Researcher: The target is a HypC/HybG/HupF family hydrogenase formation chaperone from Rhodoblastus sp.: MCAPLPFQIVELLPEQMAIAKLGDSVEKITVEEIDDPQVGDFVILHGKVALTKIDPDEALKLLAELGAQAPIAPRSAPTTP

The starting nanobody, numbered sequentially along its chain, is: DVQLVESGGGLVQPGGSLRLSCAASGRTVSTDIMGWFRQAPGKEREFVVAIIGSIILNDAVSLEGRFTISRDNAKNTVYLQINSLRPEDTAVYYCASFDGFDLNAGEPIGDDVYWGQGTLVTVSS

Predicted starting complex, target first:
Amino acid sequence: MCAPLPFQIVELLPEQMAIAKLGDSVEKITVEEIDDPQVGDFVILHGKVALTKIDPDEALKLLAELGAQAPIAPRSAPTTP
Amino acid sequence: DVQLVESGGGLVQPGGSLRLSCAASGRTVSTDIMGWFRQAPGKEREFVVAIIGSIILNDAVSLEGRFTISRDNAKNTVYLQINSLRPEDTAVYYCASFDGFDLNAGEPIGDDVYWGQGTLVTVSS
Repeated sequence: MCAPLPFQIVELLPEQMAIAKLGDSVEKITVEEIDDPQVGDFVILHGKVALTKIDPDEALKLLAELGAQAPIAPRSAPTTP
Repeated sequence: DVQLVESGGGLVQPGGSLRLSCAASGRTVSTDIMGWFRQAPGKEREFVVAIIGSIILNDAVSLEGRFTISRDNAKNTVYLQINSLRPEDTAVYYCASFDGFDLNAGEPIGDDVYWGQGTLVTVSS
């Protein structure tokens, strides 16, 4: 584990759970440590546990660094009109 | 204990359709990642489709939209609808449950990966 990877919550589930994504990786996670989790929030995971929410600007910075050094991220498919 | 029981396999002709079922216990199909994999003779097991919450995980282009996952939460059961069957769809189809997935690798992630015993689909003219 080198740099923290910002997963984004894409769906909230019952029982303080959520679905989070980073590129091609999808995780069912617990968000019980997160205050007022919302869809769109960026979190840092340890295993299946979201440890902390991070600021969107910081998350975008981390994602940019990840894209520059990491294998191809699946974020390359934004919706076209 | 986790138990996944597939059913609905059989012999079909090309162009036909089948609906496979996966009855789950010990996992909850509405909140856990449920997925379908298949393994043709002599081949590696490959990812077909998965569902978690309202999200469907698949590569619709490579499967040409012929494989549709659904679920019945009251029966705790997941289905795989296979349309326009082709001989290359002949395989043992496995239901699986897991907590993470790498879509690029087509592989479950994490410690809690559970597999059913499989149901055979044979497509022959």

Modeller: Every structure and binding change here is a computational prediction, not an experimental observation.

Researcher: The first edit is F101L, in the binder's CDR3, where F101 forms a backbone-to-backbone hydrogen bond with target V26. Would swapping the starting design for this variant improve our hit?

Modeller: Yes, it is a predicted improvement, and it becomes the parent. L101 keeps the backbone bond, and binder L103 now packs against target V26. The smaller, still nonpolar leucine may let the loop settle more closely along that target strand.

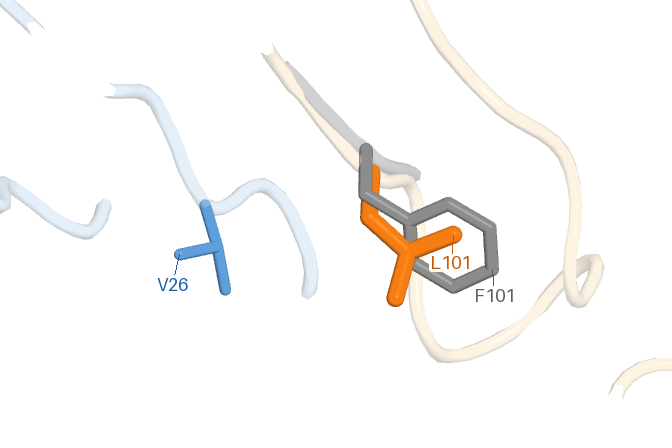
F101L beside target V26, with the old side chain gray, the new one orange and target residues blue. Dashes in these pictures mark polar contacts in a single prediction; the discussion ignores those that don't recur across predictions.

Researcher: Next is T31F+S54K+L103K. In CDR1, T31 makes a backbone hydrogen bond to target K28. In CDR2, S54 hydrogen-bonds to target E11, and in CDR3, L103 pairs with target D24's backbone and packs against D24 and V26. Improvement or regression?

Modeller: A large predicted regression, with no reliable binding pose. Lysines might seem to suit those acidic partners, but they replace a compact hydrogen-bonding group and a packing side chain. Any of the three edits could be responsible.

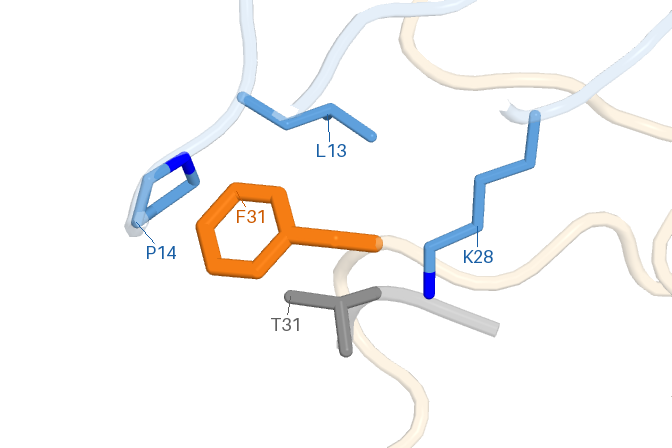
T31F with target L13, P14 and K28.

Researcher: Take G53Q+S54A+L57E, all in CDR2. G53 grazes target E11, L13 and I19, S54 bonds to E11, and L57 rests on target V26. Does binding rise?

Modeller: No, predicted binding falls steeply, and the placement becomes uncertain. The variant adds bulk, removes a hydroxyl and puts a charge where leucine met valine. Each is a plausible cost, but they aren't separated here.

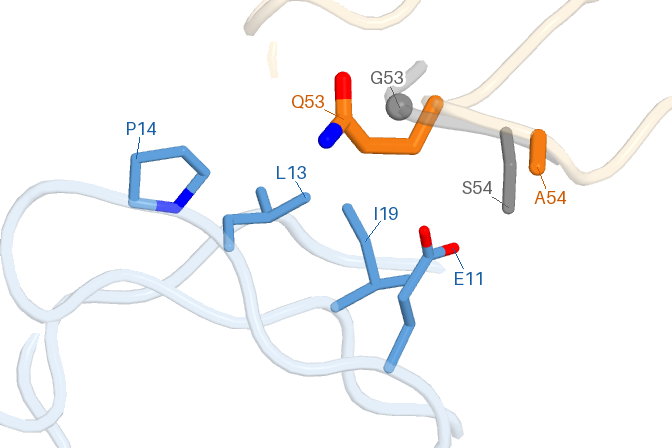
G53Q and S54A with target E11, L13, P14 and I19.

Researcher: The parent's L101 pairs with the backbone of target V26. Would L101T count as affinity maturation?

Modeller: No, it severely erodes predicted affinity, leaving no trustworthy pose. Threonine can make the same backbone bond in principle, so the side chain evidently matters. A short, polar one may support this loop less well than leucine.

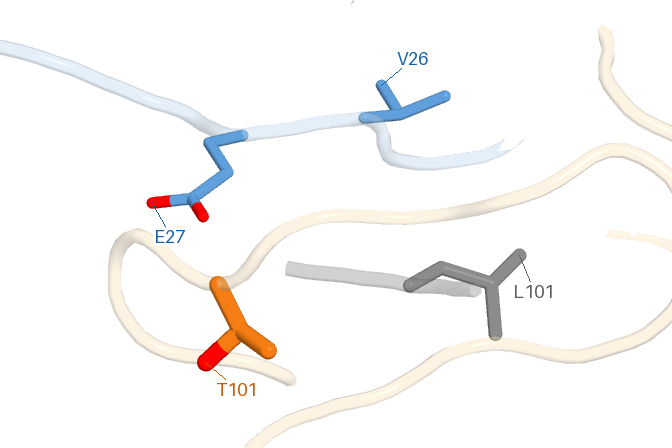
L101T laid onto the parent's pose, with target V26 and E27.

Researcher: How does I109L look for binding? This CDR3 isoleucine only brushes target S25 and E27.

Modeller: Unremarkable, with predicted binding about unchanged, so the parent stays. Leucine brushes the same residues, while binder I55 loses its packing on target V10. A similar side chain at such a light contact probably changes little.

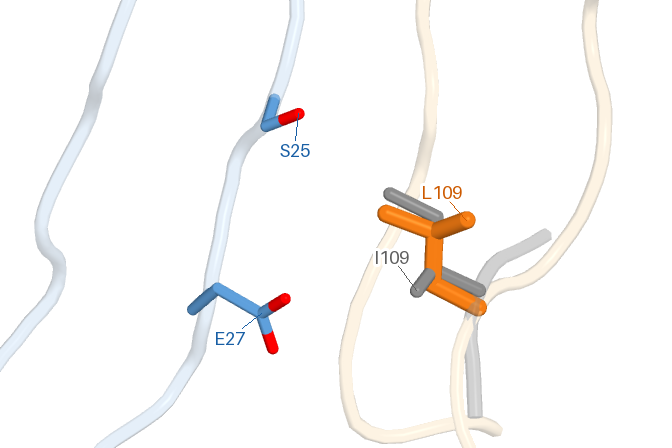
I109L with target S25 and E27.

Researcher: Does G53H alone weaken or strengthen binding? The glycine lies lightly against target E11, L13 and I19.

Modeller: It weakens predicted binding greatly, and no dependable complex emerges. Glycine's slight contact need not mean spare room. The ring may crowd the target, or CDR2 may need a backbone shape that glycine adopts most easily.

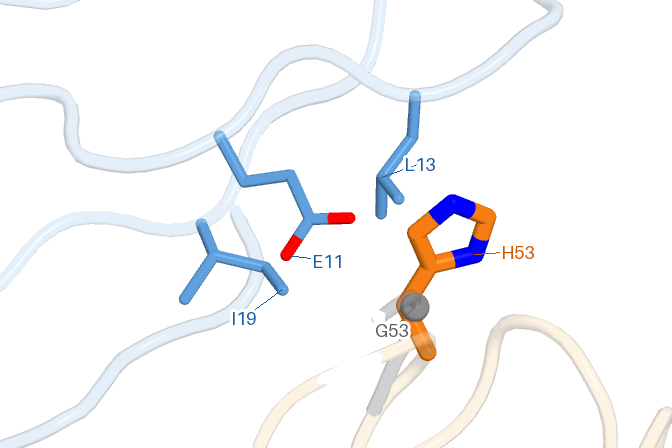
G53H with target E11, L13 and I19.

Researcher: Consider I33W+D102N+L103N. I33 in CDR1 just reaches target K28, D102 in CDR3 sits near the like charge of target D24, and L103 contacts D24 and V26. Would this be a better hit than the parent?

Modeller: No, it is a major predicted setback, without a settled pose. Any relief from neutralizing D102 doesn't rescue it. Losing leucine's packing or adding tryptophan's bulk could be the cause.

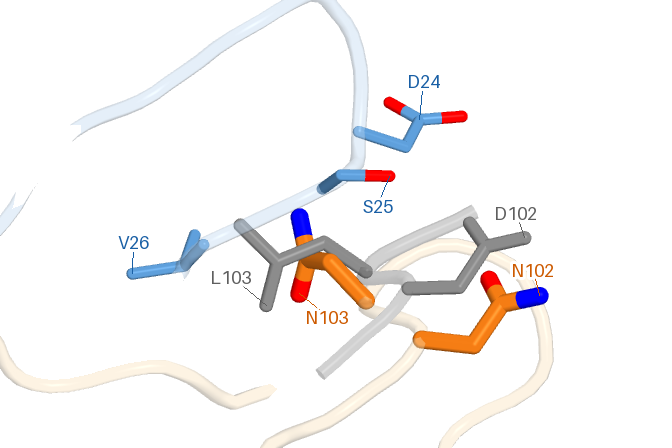
L103N and D102N with target D24, S25 and V26.

Researcher: Is L101H, at the backbone pairing with target V26, an improvement or a regression?

Modeller: A steep regression in the prediction, with the binder's position unresolved. Histidine is a ring, like the starting phenylalanine, but more polar. Together with threonine, that suggests the position prefers a nonpolar side chain.

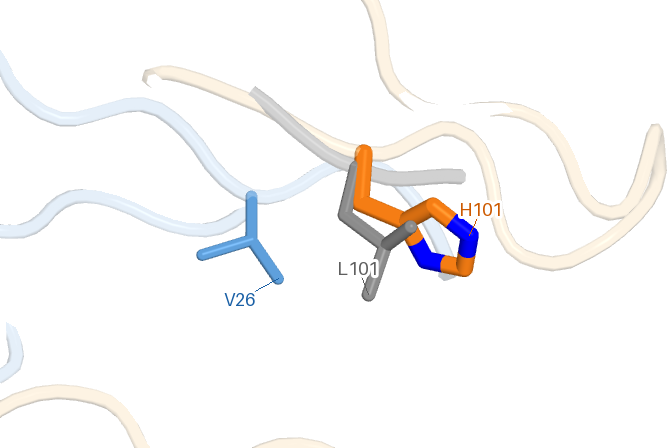
L101H with target V26.

Researcher: L101P+D102N+L103G changes the CDR3 stretch that pairs with target V26 and D24, including the aspartate near D24. Does binding go up?

Modeller: No, computed binding drops sharply, and no convincing pose remains. Proline lacks the backbone amide hydrogen used in strand pairing, while glycine removes packing and adds flexibility. Either could undo this stretch, though neither is isolated.

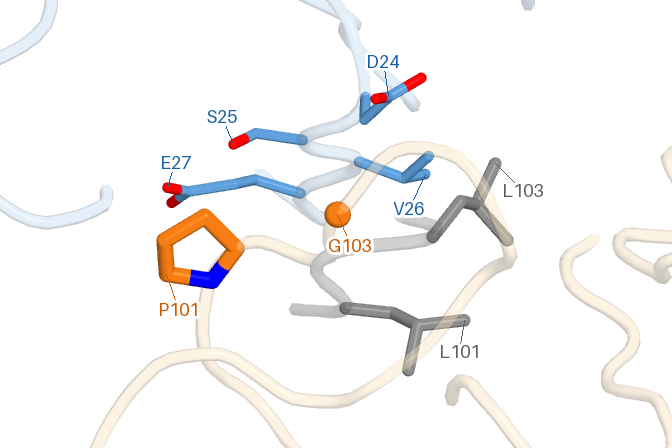
L101P and L103G laid onto the parent's pose, with target D24, S25, V26 and E27.

Researcher: Would G53W+L101Y+L103V mature affinity? G53 skims target E11, L13 and I19, while L101 and L103 lie along target V26 and D24.

Modeller: No, predicted affinity erodes badly, and the docking is unreliable. Tryptophan at 53 may repeat histidine's problem, so this says little about tyrosine or valine individually.

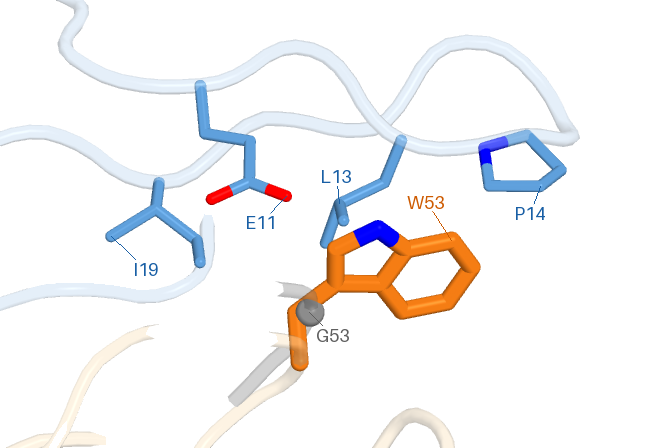
G53W with target E11, L13, P14 and I19.

Researcher: How does D99W look? In CDR3, D99 pairs with target K28's backbone, and both packs against target K48 and forms a salt bridge with it.

Modeller: Poor; predicted binding deteriorates, though less drastically. W99 keeps the backbone bond and packs against target M17, K28 and K48, but the salt bridge is gone. The added packing apparently doesn't repay the lost charge pairing.

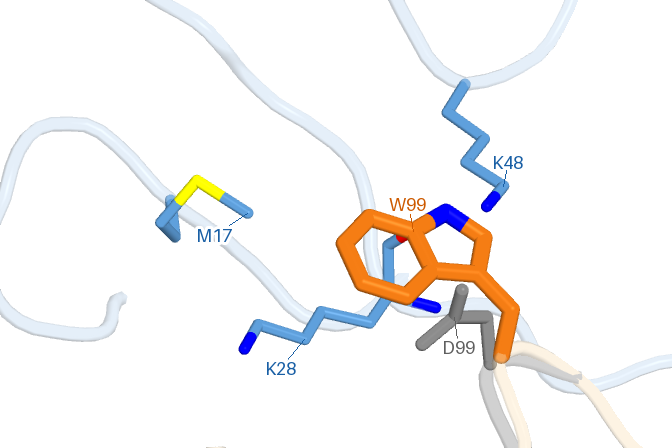
D99W with target M17, K28 and K48.

Researcher: I52 in CDR2 packs against target L13, I19 and K28. Does I52K strengthen or weaken binding?

Modeller: It weakens modelled binding drastically, with no credible pose. Lysine would bring a charge onto a hydrophobic patch and close to the target's own lysine, which probably explains the loss.

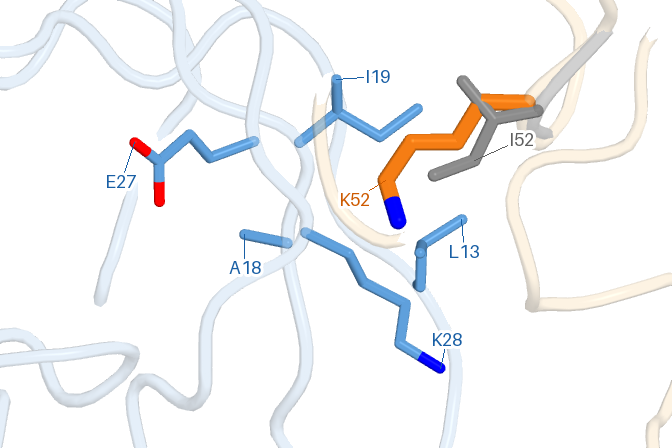
I52K laid onto the parent's pose, with target L13, A18, I19, E27 and K28.

Researcher: Now G53S+D99V+L103Q. G53 lightly meets target E11, L13 and I19, D99 holds target K28 and K48, and L103 lies against target D24 and V26. Would it improve on the parent?

Modeller: No, the prediction is a large setback, and the arrangement is uncertain. Valine cannot form the salt bridge, which fits the tryptophan result, but the other edits may contribute too.

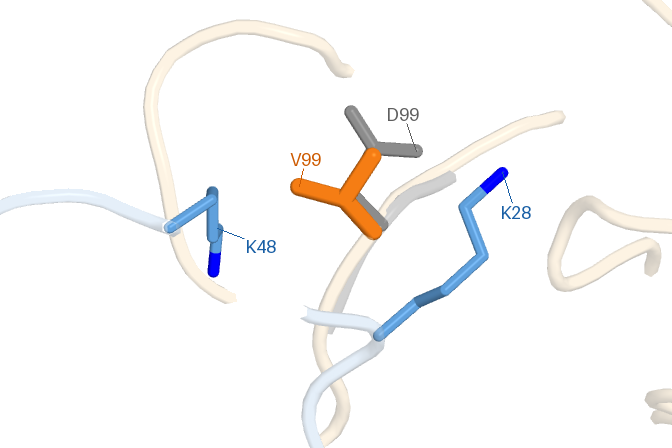
D99V with target K28 and K48.

Researcher: D102F removes the binder's negative charge next to target D24. Is that an improvement or a regression?

Modeller: A large computed regression, with no well-defined pose. The contacts don't explain it. Perhaps aspartate helps shape the loop or the ring doesn't fit, so removing an apparent repulsion is no guarantee of a gain.

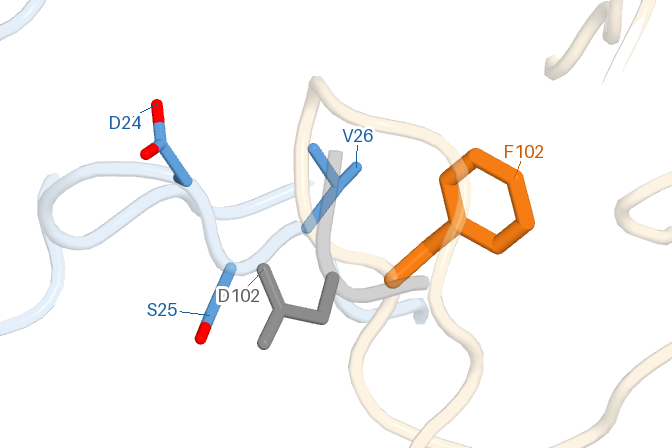
D102F laid onto the parent's pose, with target D24, S25 and V26.

Researcher: Does binding rise after T28S+D32N+N104R? In CDR1, binder T28 has no persistent target contact and D32 forms a salt bridge with target K28. In CDR3, N104 packs against target D24.

Modeller: No, predicted binding stays about flat, and the parent stands. N32 hydrogen-bonds to target K28, and R104 still packs against D24. Binder D99 gains a salt bridge to K28, but binder R27 comes near that like charge and binder I52 stops packing on it. Binder D102 is also no longer close to D24. These shifts may roughly cancel.

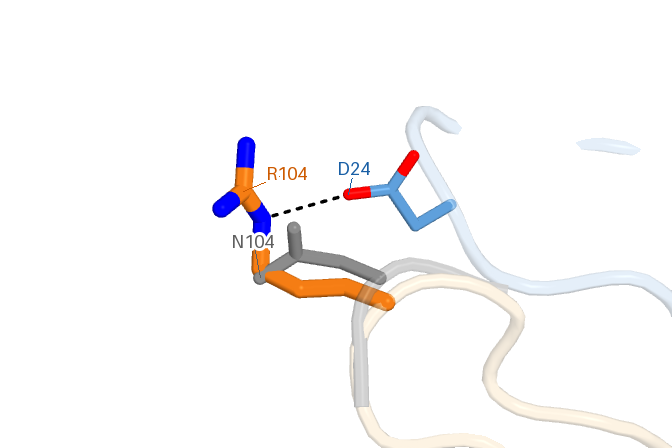
N104R with target D24.

Researcher: Would I33F+N104R+E107R mature affinity? I33 only grazes target K28, N104 rests against target D24, and E107 in CDR3 has no lasting target contact.

Modeller: Yes, predicted affinity rises greatly, and all three edits carry into the new parent. F33 packs across target V26, E27 and K28, R104 stays against D24, and R107 makes no stable contact. Binder I109 now packs on target S25, and the D102 charge pairing with D24 eases, although binder I52 and I55 lose their packing on target K28 and V10, respectively.

The ring covering more of the strand is an attractive explanation, especially as N104R also appeared in a neutral variant. Still, no variant isolates I33F, and the added positive charge may help against this acidic target.

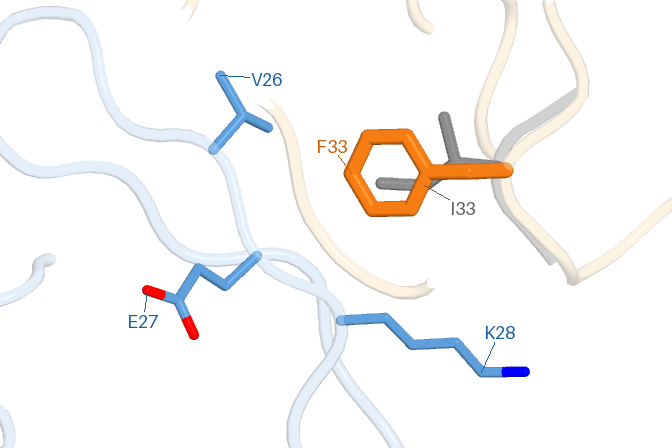
I33F with target V26, E27 and K28.

Researcher: How does D32G+G100E+L101H look on that parent? D32 makes the salt bridge to target K28, G100 in CDR3 brushes target V26 and E27, and L101 pairs with V26.

Modeller: Very poor; predicted binding collapses and the pose is indeterminate. L101H was already damaging alone in the earlier parent. Losing the salt bridge and placing glutamate near target E27 could add to that.

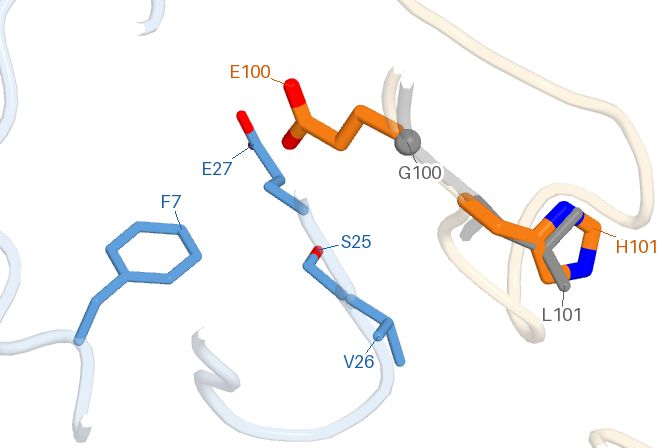
L101H and G100E laid onto the parent's pose, with target F7, S25, V26 and E27.

Researcher: Does L101E weaken or strengthen binding, given leucine's backbone bond to target V26?

Modeller: It strongly weakens predicted binding. E101 loses that bond and sits near the like charge of target E27. Binder D99 loses its backbone pairing with target K28 and its packing and salt bridge with K48, gaining only a backbone hydrogen bond to K48. Binder I55 regains target V10. Repulsion plausibly displaces CDR3, consistent with a preference for a nonpolar residue at 101.

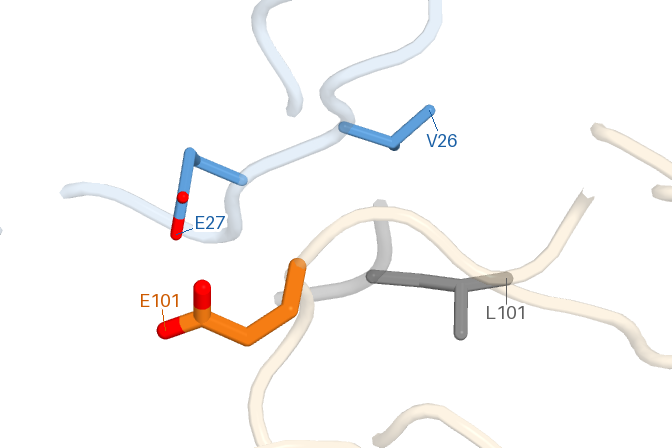
L101E with target V26 and E27.

Researcher: In F33V+G100S+L101M, the old F33 covers target V26, E27 and K28, G100 skims V26 and E27, and L101 bonds to V26. Would it improve our hit?

Modeller: No, it is a severe predicted setback, with no secure placement. Valine offers much less packing surface, and serine may crowd the strand. Methionine is nonpolar, but its own effect can't be read from this combination.

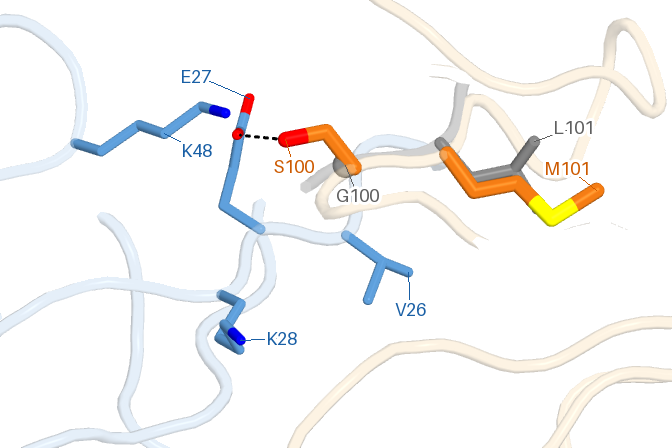
L101M and G100S with target V26, E27, K28 and K48.

Researcher: Which design is best overall?

Modeller: The one carrying I33F+F101L+N104R+E107R. It has a confidently modelled interface and is predicted to bind far better than the start: DVQLVESGGGLVQPGGSLRLSCAASGRTVSTDFMGWFRQAPGKEREFVVAIIGSIILNDAVSLEGRFTISRDNAKNTVYLQINSLRPEDTAVYYCASFDGLDLRAGRPIGDDVYWGQGTLVTVSS

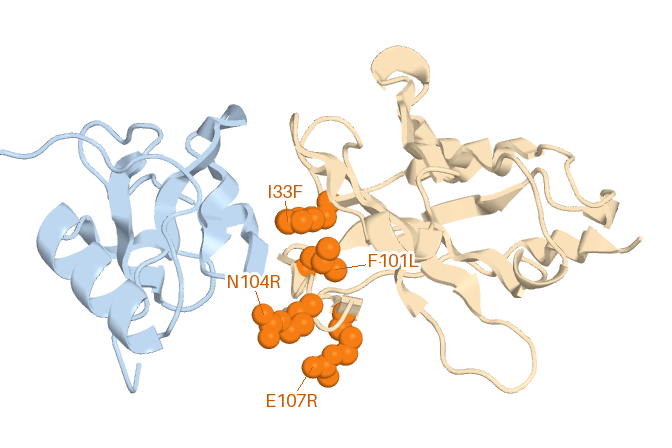
The whole final complex, with the target pale blue, the binder pale orange and side chains that differ from the start as orange spheres.

Researcher: What does this target want from a binder?

Modeller: The predictions favor backbone pairing along the target's D24 to K28 stretch, with binder D99, L101 and L103 meeting target K28, V26 and D24, respectively. Leucine is the best residue tried at 101, and an acid suits 99, opposite target K48. Leucine at 103 is worth keeping, although it is only ever changed alongside other edits. Phenylalanine at 33 with arginines at 104 and 107 is favored as a set.

Around that core, the predictions favor hydrophobic side chains at binder 52 and 55 against target I19, and at 57 against V26. Binder S54 hydrogen-bonds to target E11, while T31 and D32 hold target K28. Asparagine at 32 appears tolerable in combination, and 109 accepts either isoleucine or leucine.

They disfavor polar or charged side chains at binder 101, lysine at 52, bulk in place of G53, phenylalanine at 102, and trading the salt bridge at 99 for more packing.